Client: What surface does this nanobody cover on its target, a CBM2 domain-containing protein from Streptosporangiaceae?

Consultant: A methionine-rich face of strands and adjoining loops. The structures and binding effects I describe are computed, however believable, and none is measured.

Client: The target sequence is: MRLTRFRPGRFEAEVTIENTGAAPLNQWYVQWMMPMGITMTRAWHGMKMQSGPVGMIHAPESSPRLAPGKKASARFTATLKKGEDRPRFTDVTCG

The starting binder is: EVQLVESGGGLVQAGGSLRLSCVASGITLSEQVLAWYRQPPGNERDWVATIFGERTFYADSVKGRFTVSRDNAKNTLYLQMNSLEPEDTATYYCWDMHSKIWGQGTLVTVSS

Co-folded model of the target and the binder:
């Protein structure tokens, strides 16, 4: 994951997943932890999900599979409290 | 078929306690990101609590009063609600992030 744009009260980030395994991933996802107070607002090339400080991008219905050796990329926007610094994304997992 | 079924709601006086249960079928709850949400009458669903592995997180309005937990042997998510206030009145839903499945809800009414 990487932060692509940061402004007071909001940011944009990019999520990339690569299937390094031998079998296809069905309905792939990327999940992470982020500071409390962040709200994901929009996503592109993936579906956003959130539960408190847990964020997720999962495969869009139109492209649910990720073949071995392939990558997928998604982008999302979010809000945070004004005055908060750039968020750190931790505990990044994918499948 | 994946299902989540909440139970344990009811009428309770302010200051009282209730424990809600959410029994899962069709999925194994261990290592899932699980949450409780509540919908007060005439309002949108609000996030209440999340459990992920051994870590728990709470909305500010319930922190210190509510405890989320999981019993993997029973495939059940719990919400222990203490020091209940009339503003806790809502339909409570459990939610599994990965399957995107909601339960049907259980009504909690807290009288003053």
């Amino acid at each position: 994951m990487r932060l692509t744009r940061f402004r007071p009260g909001r940011f944009e980030a990019e999520v990339t997943i690569e299937n390094t395994g031998a079998a296809p991933l069905n309905q792939w996802y990327v999940q992470w932890m982020m500071p409390m107070g962040i709200t994901m607002t929009r996503a592109w090339h993936g579906m956003k999900m959130q539960s408190g400080p847990v964020g997720m991008i999962h495969a869009p219905e139109s492209s649910p599979r990720l073949a071995p050796g392939k990558k997928a990329s998604a982008r999302f926007t979010a809000t945070l409290k004004k005055g908060e610094d750039r968020p750190r994304f931790t505990d990044v997992t994918c499948g | 078929e994946v299902q989540l079924v909440e139970s344990g709601g009811g009428l309770v006086q302010a200051g009282g306690s209730l424990r809600l249960s959410c029994v899962a079928s069709g999925i194994t709850l261990s290592e899932q990101v699980l949450a409780w949400y509540r919908q007060p009458p005439g309002n949108e669903r609000d996030w209440v609590a999340t459990i992920f592995g051994e870590r728990t997180f709470y909305a500010d309005s319930v922190k210190g009063r509510f405890t989320v937990s999981r019993d993997n042997a029973k495939n059940t998510l719990y919400l222990q609600m203490n020091s209940l206030e009339p503003e806790d009145t809502a339909t409570y839903y459990c939610w599994d992030m990965h399957s995107k499945i909601w339960g049907q809800g259980t009504l909690v009414t807290v009288s003053s």

Consultant: Numbering is sequential along each chain, not by antibody convention. Every mutation is in the binder, and each variant builds on the incumbent, the best design so far.

Client: Would you keep or drop Ala35Tyr with Phe52Tyr and Arg55Asn?

Consultant: Drop it; predicted binding suffers badly, with no reliable pose. In the incumbent, CDR1's Ala35 grazes target Ser51, while in CDR2, Phe52 lies against target Met33 and Arg55 forms a salt bridge with target Asp91. Crowding or the lost charge could be responsible.

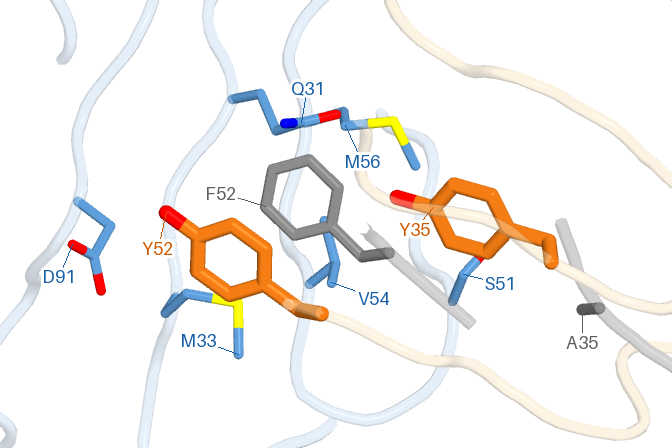
Phe52Tyr and Ala35Tyr near target Met33, Ser51 and Val54, with old side chains gray, new ones orange and target residues blue. These views use one predicted model apiece and draw its polar contacts as dashes; only those that persist from model to model count as bonds in the text.

Client: Does Thr50His make a better or worse binder?

Consultant: Much worse, by prediction. Thr50 in CDR2 hydrogen-bonds to target Ser51, including its backbone. Histidine yields no dependable pose, probably because its ring is too bulky.

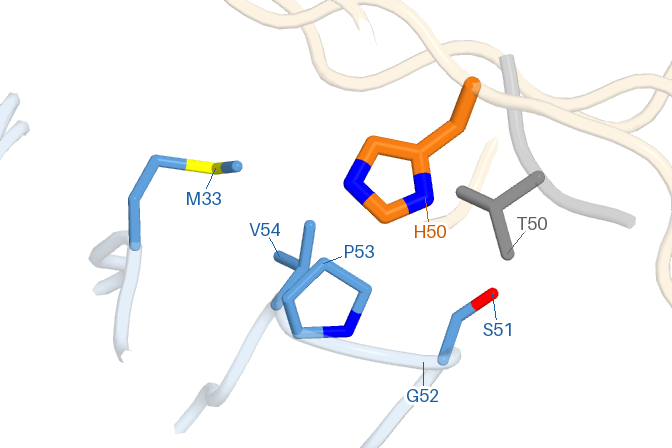
Thr50His beside target Ser51, Gly52 and Pro53.

Client: True or false: Phe57Tyr, Tyr58Thr and Lys100Leu together strengthen binding.

Consultant: False; modelled binding is essentially unchanged. In CDR2, Tyr57 still covers target Met33 and Pro53, and Thr58 still brushes target Met36. In CDR3, Leu100 meets target Met49 and His58 as lysine does, suggesting that contact needs no charge.

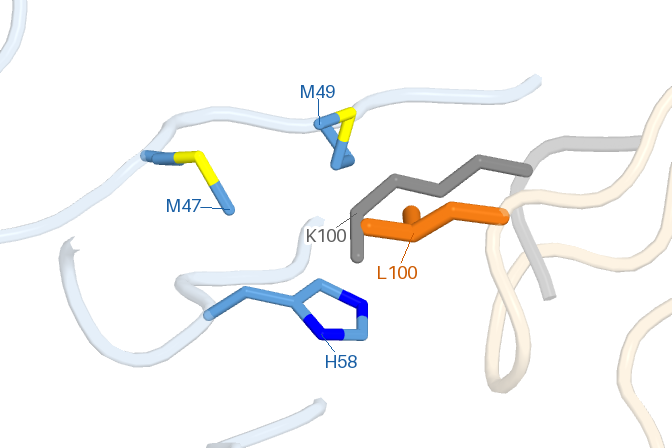
Lys100Leu beside target Met47, Met49 and His58.

Client: Keep or drop Met97Pro?

Consultant: Either way; predicted binding hardly shifts, so the incumbent stays. Met97 in CDR3 spans target Met49, Gln50, Val54 and Met56, whereas proline reaches only Met56. The contacts don't explain why that costs so little.

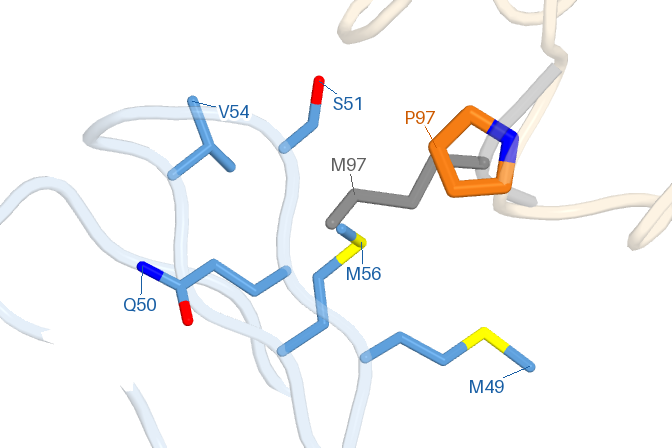
Met97Pro facing target Met49, Gln50, Val54 and Met56.

Client: Is the binder better or worse with Phe52Lys?

Consultant: Neither; it is predicted to stay comparable. Lysine retains the contact with target Met33 and adds Val54, so its hydrocarbon stem may substitute for the ring.

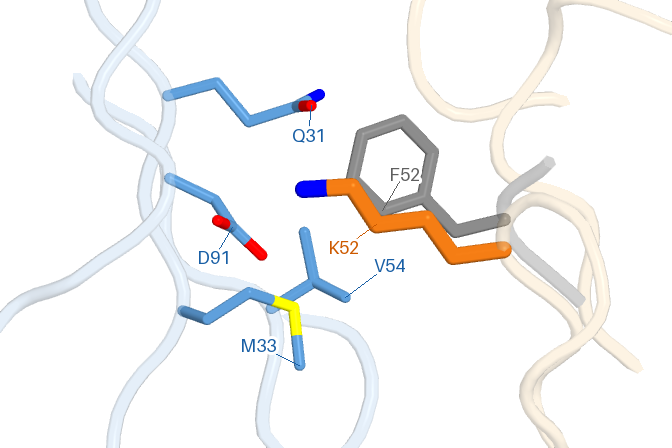
Phe52Lys near target Met33 and Val54.

Client: True or false: Thr50Arg strengthens binding.

Consultant: False; computed binding gets far weaker, and no trustworthy pose emerges. Like histidine, arginine probably cannot fit where threonine bonds to target Ser51.

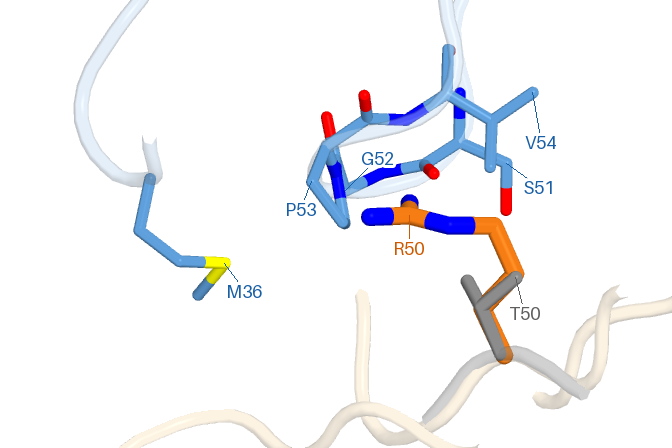
Thr50Arg overlaid on the incumbent's pose, near target Ser51, Gly52 and Pro53.

Client: Would you keep Thr50Ala with Trp95Asn and His98Trp?

Consultant: Drop it; predicted binding suffers. Ala50 loses the hydrogen bonds to target Ser51. In CDR3, Asn95 only skims target Met49, where tryptophan rests on Met49 and Ser51. Trp98 keeps target Tyr29 but loses Met56 and the hydrogen bond to Gln31. Lost polar bonds may matter, but no mutation can be singled out.

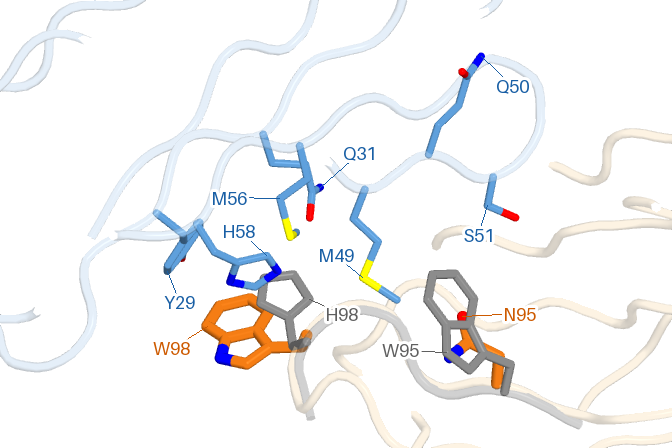
His98Trp and Trp95Asn near target Tyr29, Gln31, Met49 and Ser51.

Client: Better or worse with Trp95Ser alone?

Consultant: Neither; the prediction is comparable. Serine gives up the packing on target Met49 and Ser51, while the binder's Met97 backbone gains a hydrogen bond to target His58. The large ring seems dispensable.

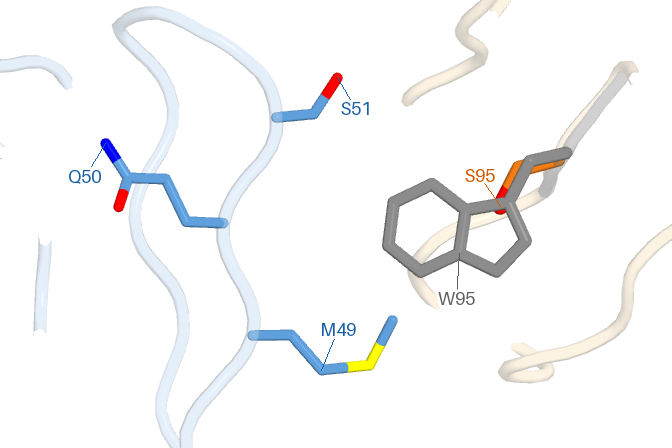
Trp95Ser opposite target Met49, Gln50 and Ser51.

Client: True or false: Thr28Asp, Phe52Asn and Lys100Ile together strengthen binding.

Consultant: True, predicted binding improves, and this becomes the incumbent. Position 28 in CDR1 has no lasting target contact either way. Asn52 trades packing on target Met33 for light touches on Gln31, Met33 and Val54. Ile100 retains target Met49 and His58, a plausible setting for a nonpolar chain. The binder's Trp47 and Met97 gain hydrogen bonds to target Ser51 and His58, respectively, but they also do in the neutral Lys100Leu combination, so the cause remains open.

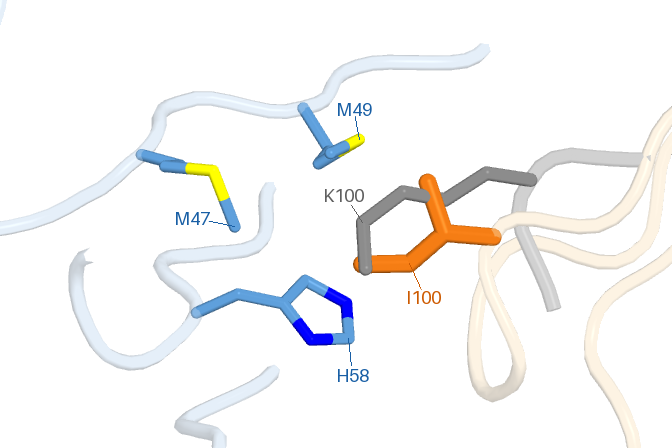
Lys100Ile beside target Met47, Met49 and His58.

Client: Keep or drop Tyr58Ile?

Consultant: Either way; modelled binding stays about level, and the incumbent stands. Only a glancing contact with target Met36 disappears, suggesting a peripheral position.

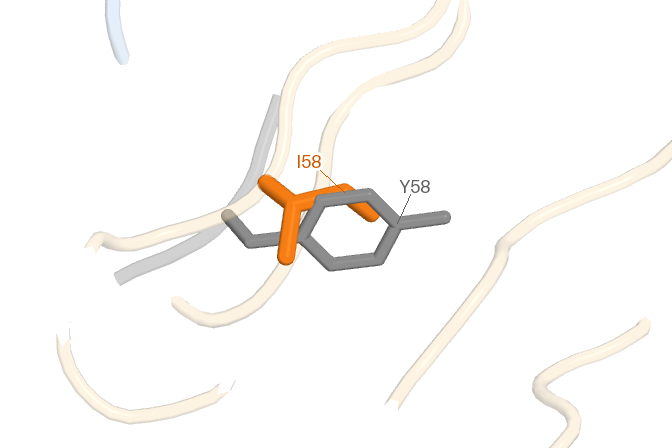
Tyr58Ile, with no target residue close enough to draw.

Client: Does Ala35Tyr alone make a better or worse binder?

Consultant: A far worse one, by prediction, lacking a credible pose. Alanine just reaches target Ser51, apparently leaving no room for a ring. This mutation could by itself account for the result with Phe52Tyr and Arg55Asn.

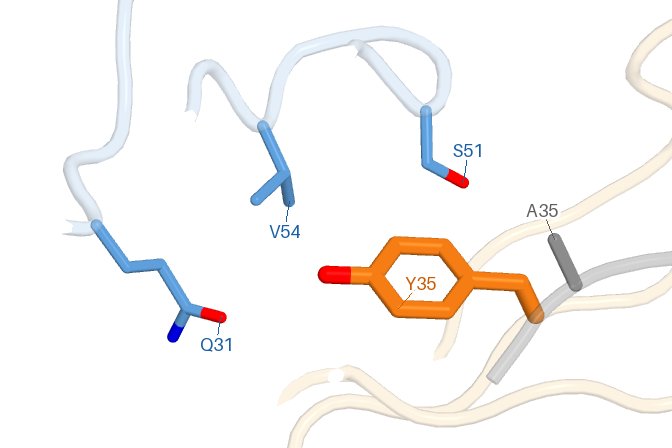
Ala35Tyr near target Gln31, Ser51 and Val54.

Client: True or false: Gln32His strengthens binding.

Consultant: True, computed binding improves, and His32 joins the incumbent. Neither residue at this CDR1 position steadily touches the target, so contacts don't explain the gain.

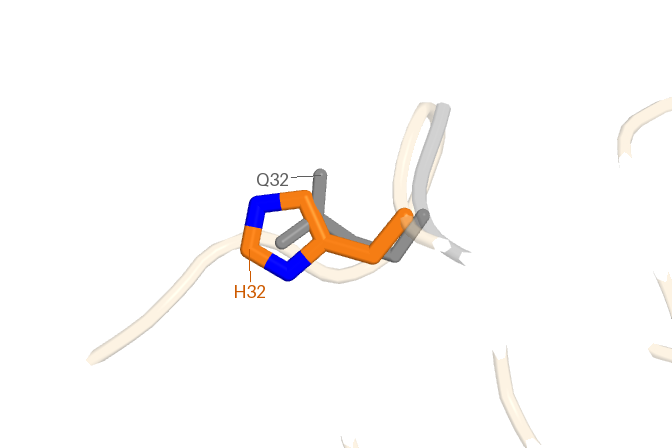
Gln32His, with no target residue within drawing range.

Client: Would you keep or drop Phe57Met?

Consultant: Drop it; predicted binding suffers, although methionine retains target Met33 and Pro53 and adds Val54. Since tyrosine is tolerated in combination, a flat aromatic ring probably suits this patch better than a flexible chain.

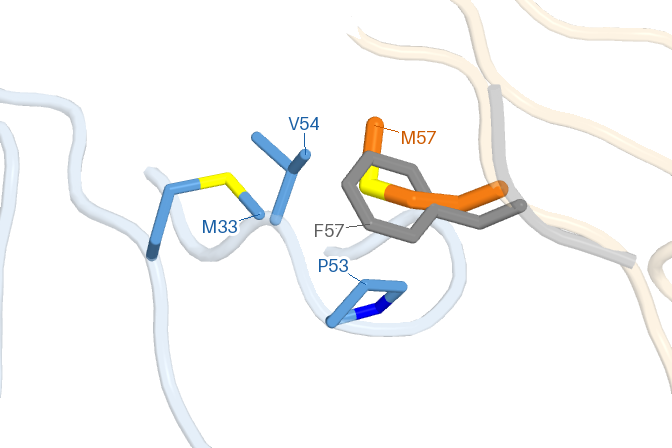
Phe57Met against target Met33, Pro53 and Val54.

Client: Is the binder better or worse with His98Asn?

Consultant: Better, as modelled, making this the incumbent. Asparagine loses target Met56 but keeps the Gln31 hydrogen bond and the Tyr29 packing, and adds a hydrogen bond to Tyr29. Its compact amide seems to suit both polar partners. Elsewhere, binder Val33 gains target Met56 and binder Tyr37 bonds to target Ser51, while Trp47 and Thr50 each lose a bond to that serine.

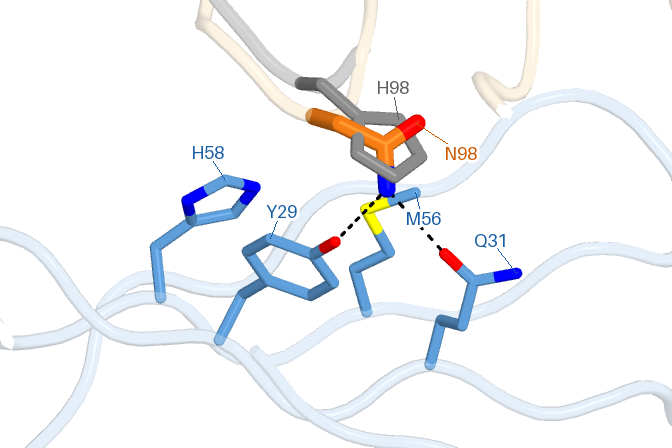
His98Asn near target Tyr29, Gln31 and Met56.

Client: True or false: Arg55Ile, Met97Phe and Asn98Met together strengthen binding.

Consultant: False; predicted binding gets far weaker, with no convincing pose. The new side chains cannot supply Arg55's salt bridge to target Asp91 or Asn98's hydrogen bonds to target Tyr29 and Gln31. Phenylalanine may also crowd Met97's site around target Val54 and Met56. Any of these could contribute.

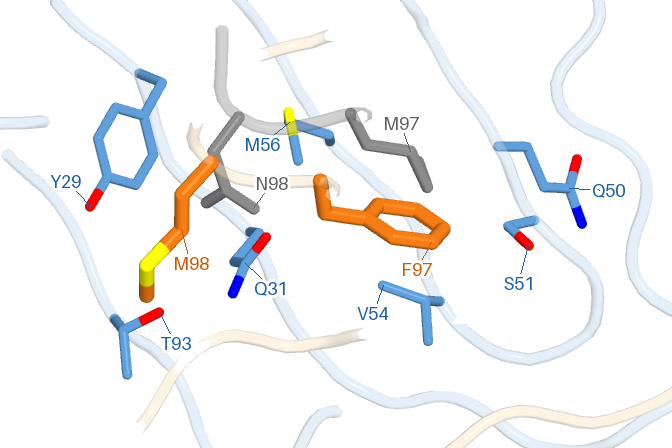
Met97Phe and Asn98Met near target Tyr29, Gln31, Val54 and Met56.

Client: Keep or drop Ala35Trp with Asn52Ile and Ile100Met?

Consultant: Drop it; computed binding suffers severely, and the pose is uncertain. Asn52's light contacts and Ile100's packing on target Met49 and His58 may be disturbed, but given Ala35Tyr, I suspect the large ring beside target Ser51.

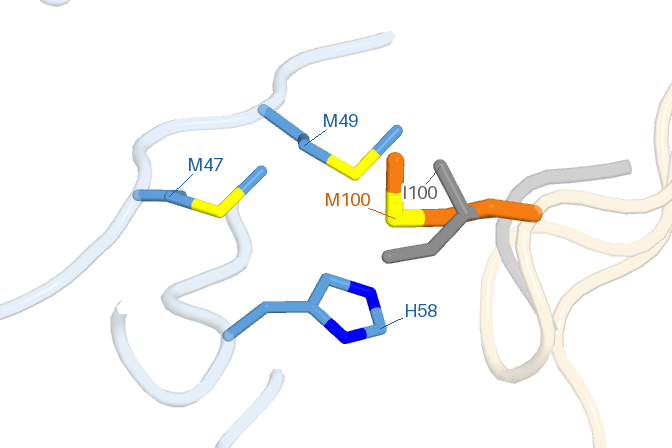
Ile100Met beside target Met47, Met49 and His58.

Client: Better or worse with Glu31Asn?

Consultant: Neither; predicted binding stays comparable, and Glu31 remains. This CDR1 position makes no stable target contact with either residue, so its charge seems unimportant.

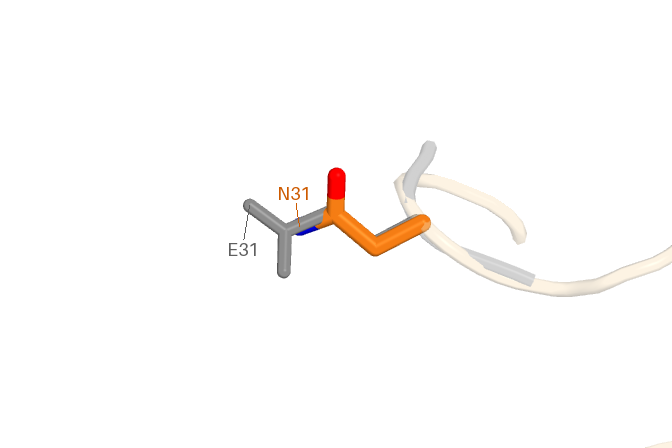
Glu31Asn, with no target residue near enough to show.

Client: Which design comes out best?

Consultant: The one carrying Thr28Asp, Gln32His, Phe52Asn, His98Asn and Lys100Ile. It is predicted to bind far better than the start, with a confidently modelled interface.

Its sequence is: EVQLVESGGGLVQAGGSLRLSCVASGIDLSEHVLAWYRQPPGNERDWVATINGERTFYADSVKGRFTVSRDNAKNTLYLQMNSLEPEDTATYYCWDMNSIIWGQGTLVTVSS

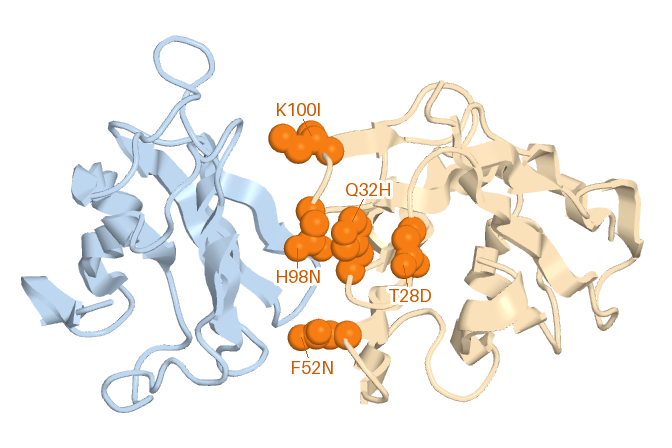
The final complex, target pale blue and binder pale orange, with side chains that differ from the start as orange spheres.

Client: What does this target want from a binder?

Consultant: The predictions favor nonpolar packing with well-placed polar partners. That means an aromatic at binder position 57 over target Met33 and Pro53, a small amide at 98 for target Tyr29 and Gln31, and compact residues near target Ser51: alanine at 35 and hydrogen-bonding threonine at 50.

The best model also uses framework Tyr37 and Trp47 around target Ser51, Arg55 against target Asp91, and Val33, Met97 and Ile100 on the patch containing target Met49, Val54 and Met56, though none is shown to be essential. His32 is favored without a contact to explain it, and positions 31, 52, 58, 95 and 97 tolerate some change. Above all, the predictions argue against bulk at 35 or 50, and also against losing the ring at 57 or stripping several polar contacts at once.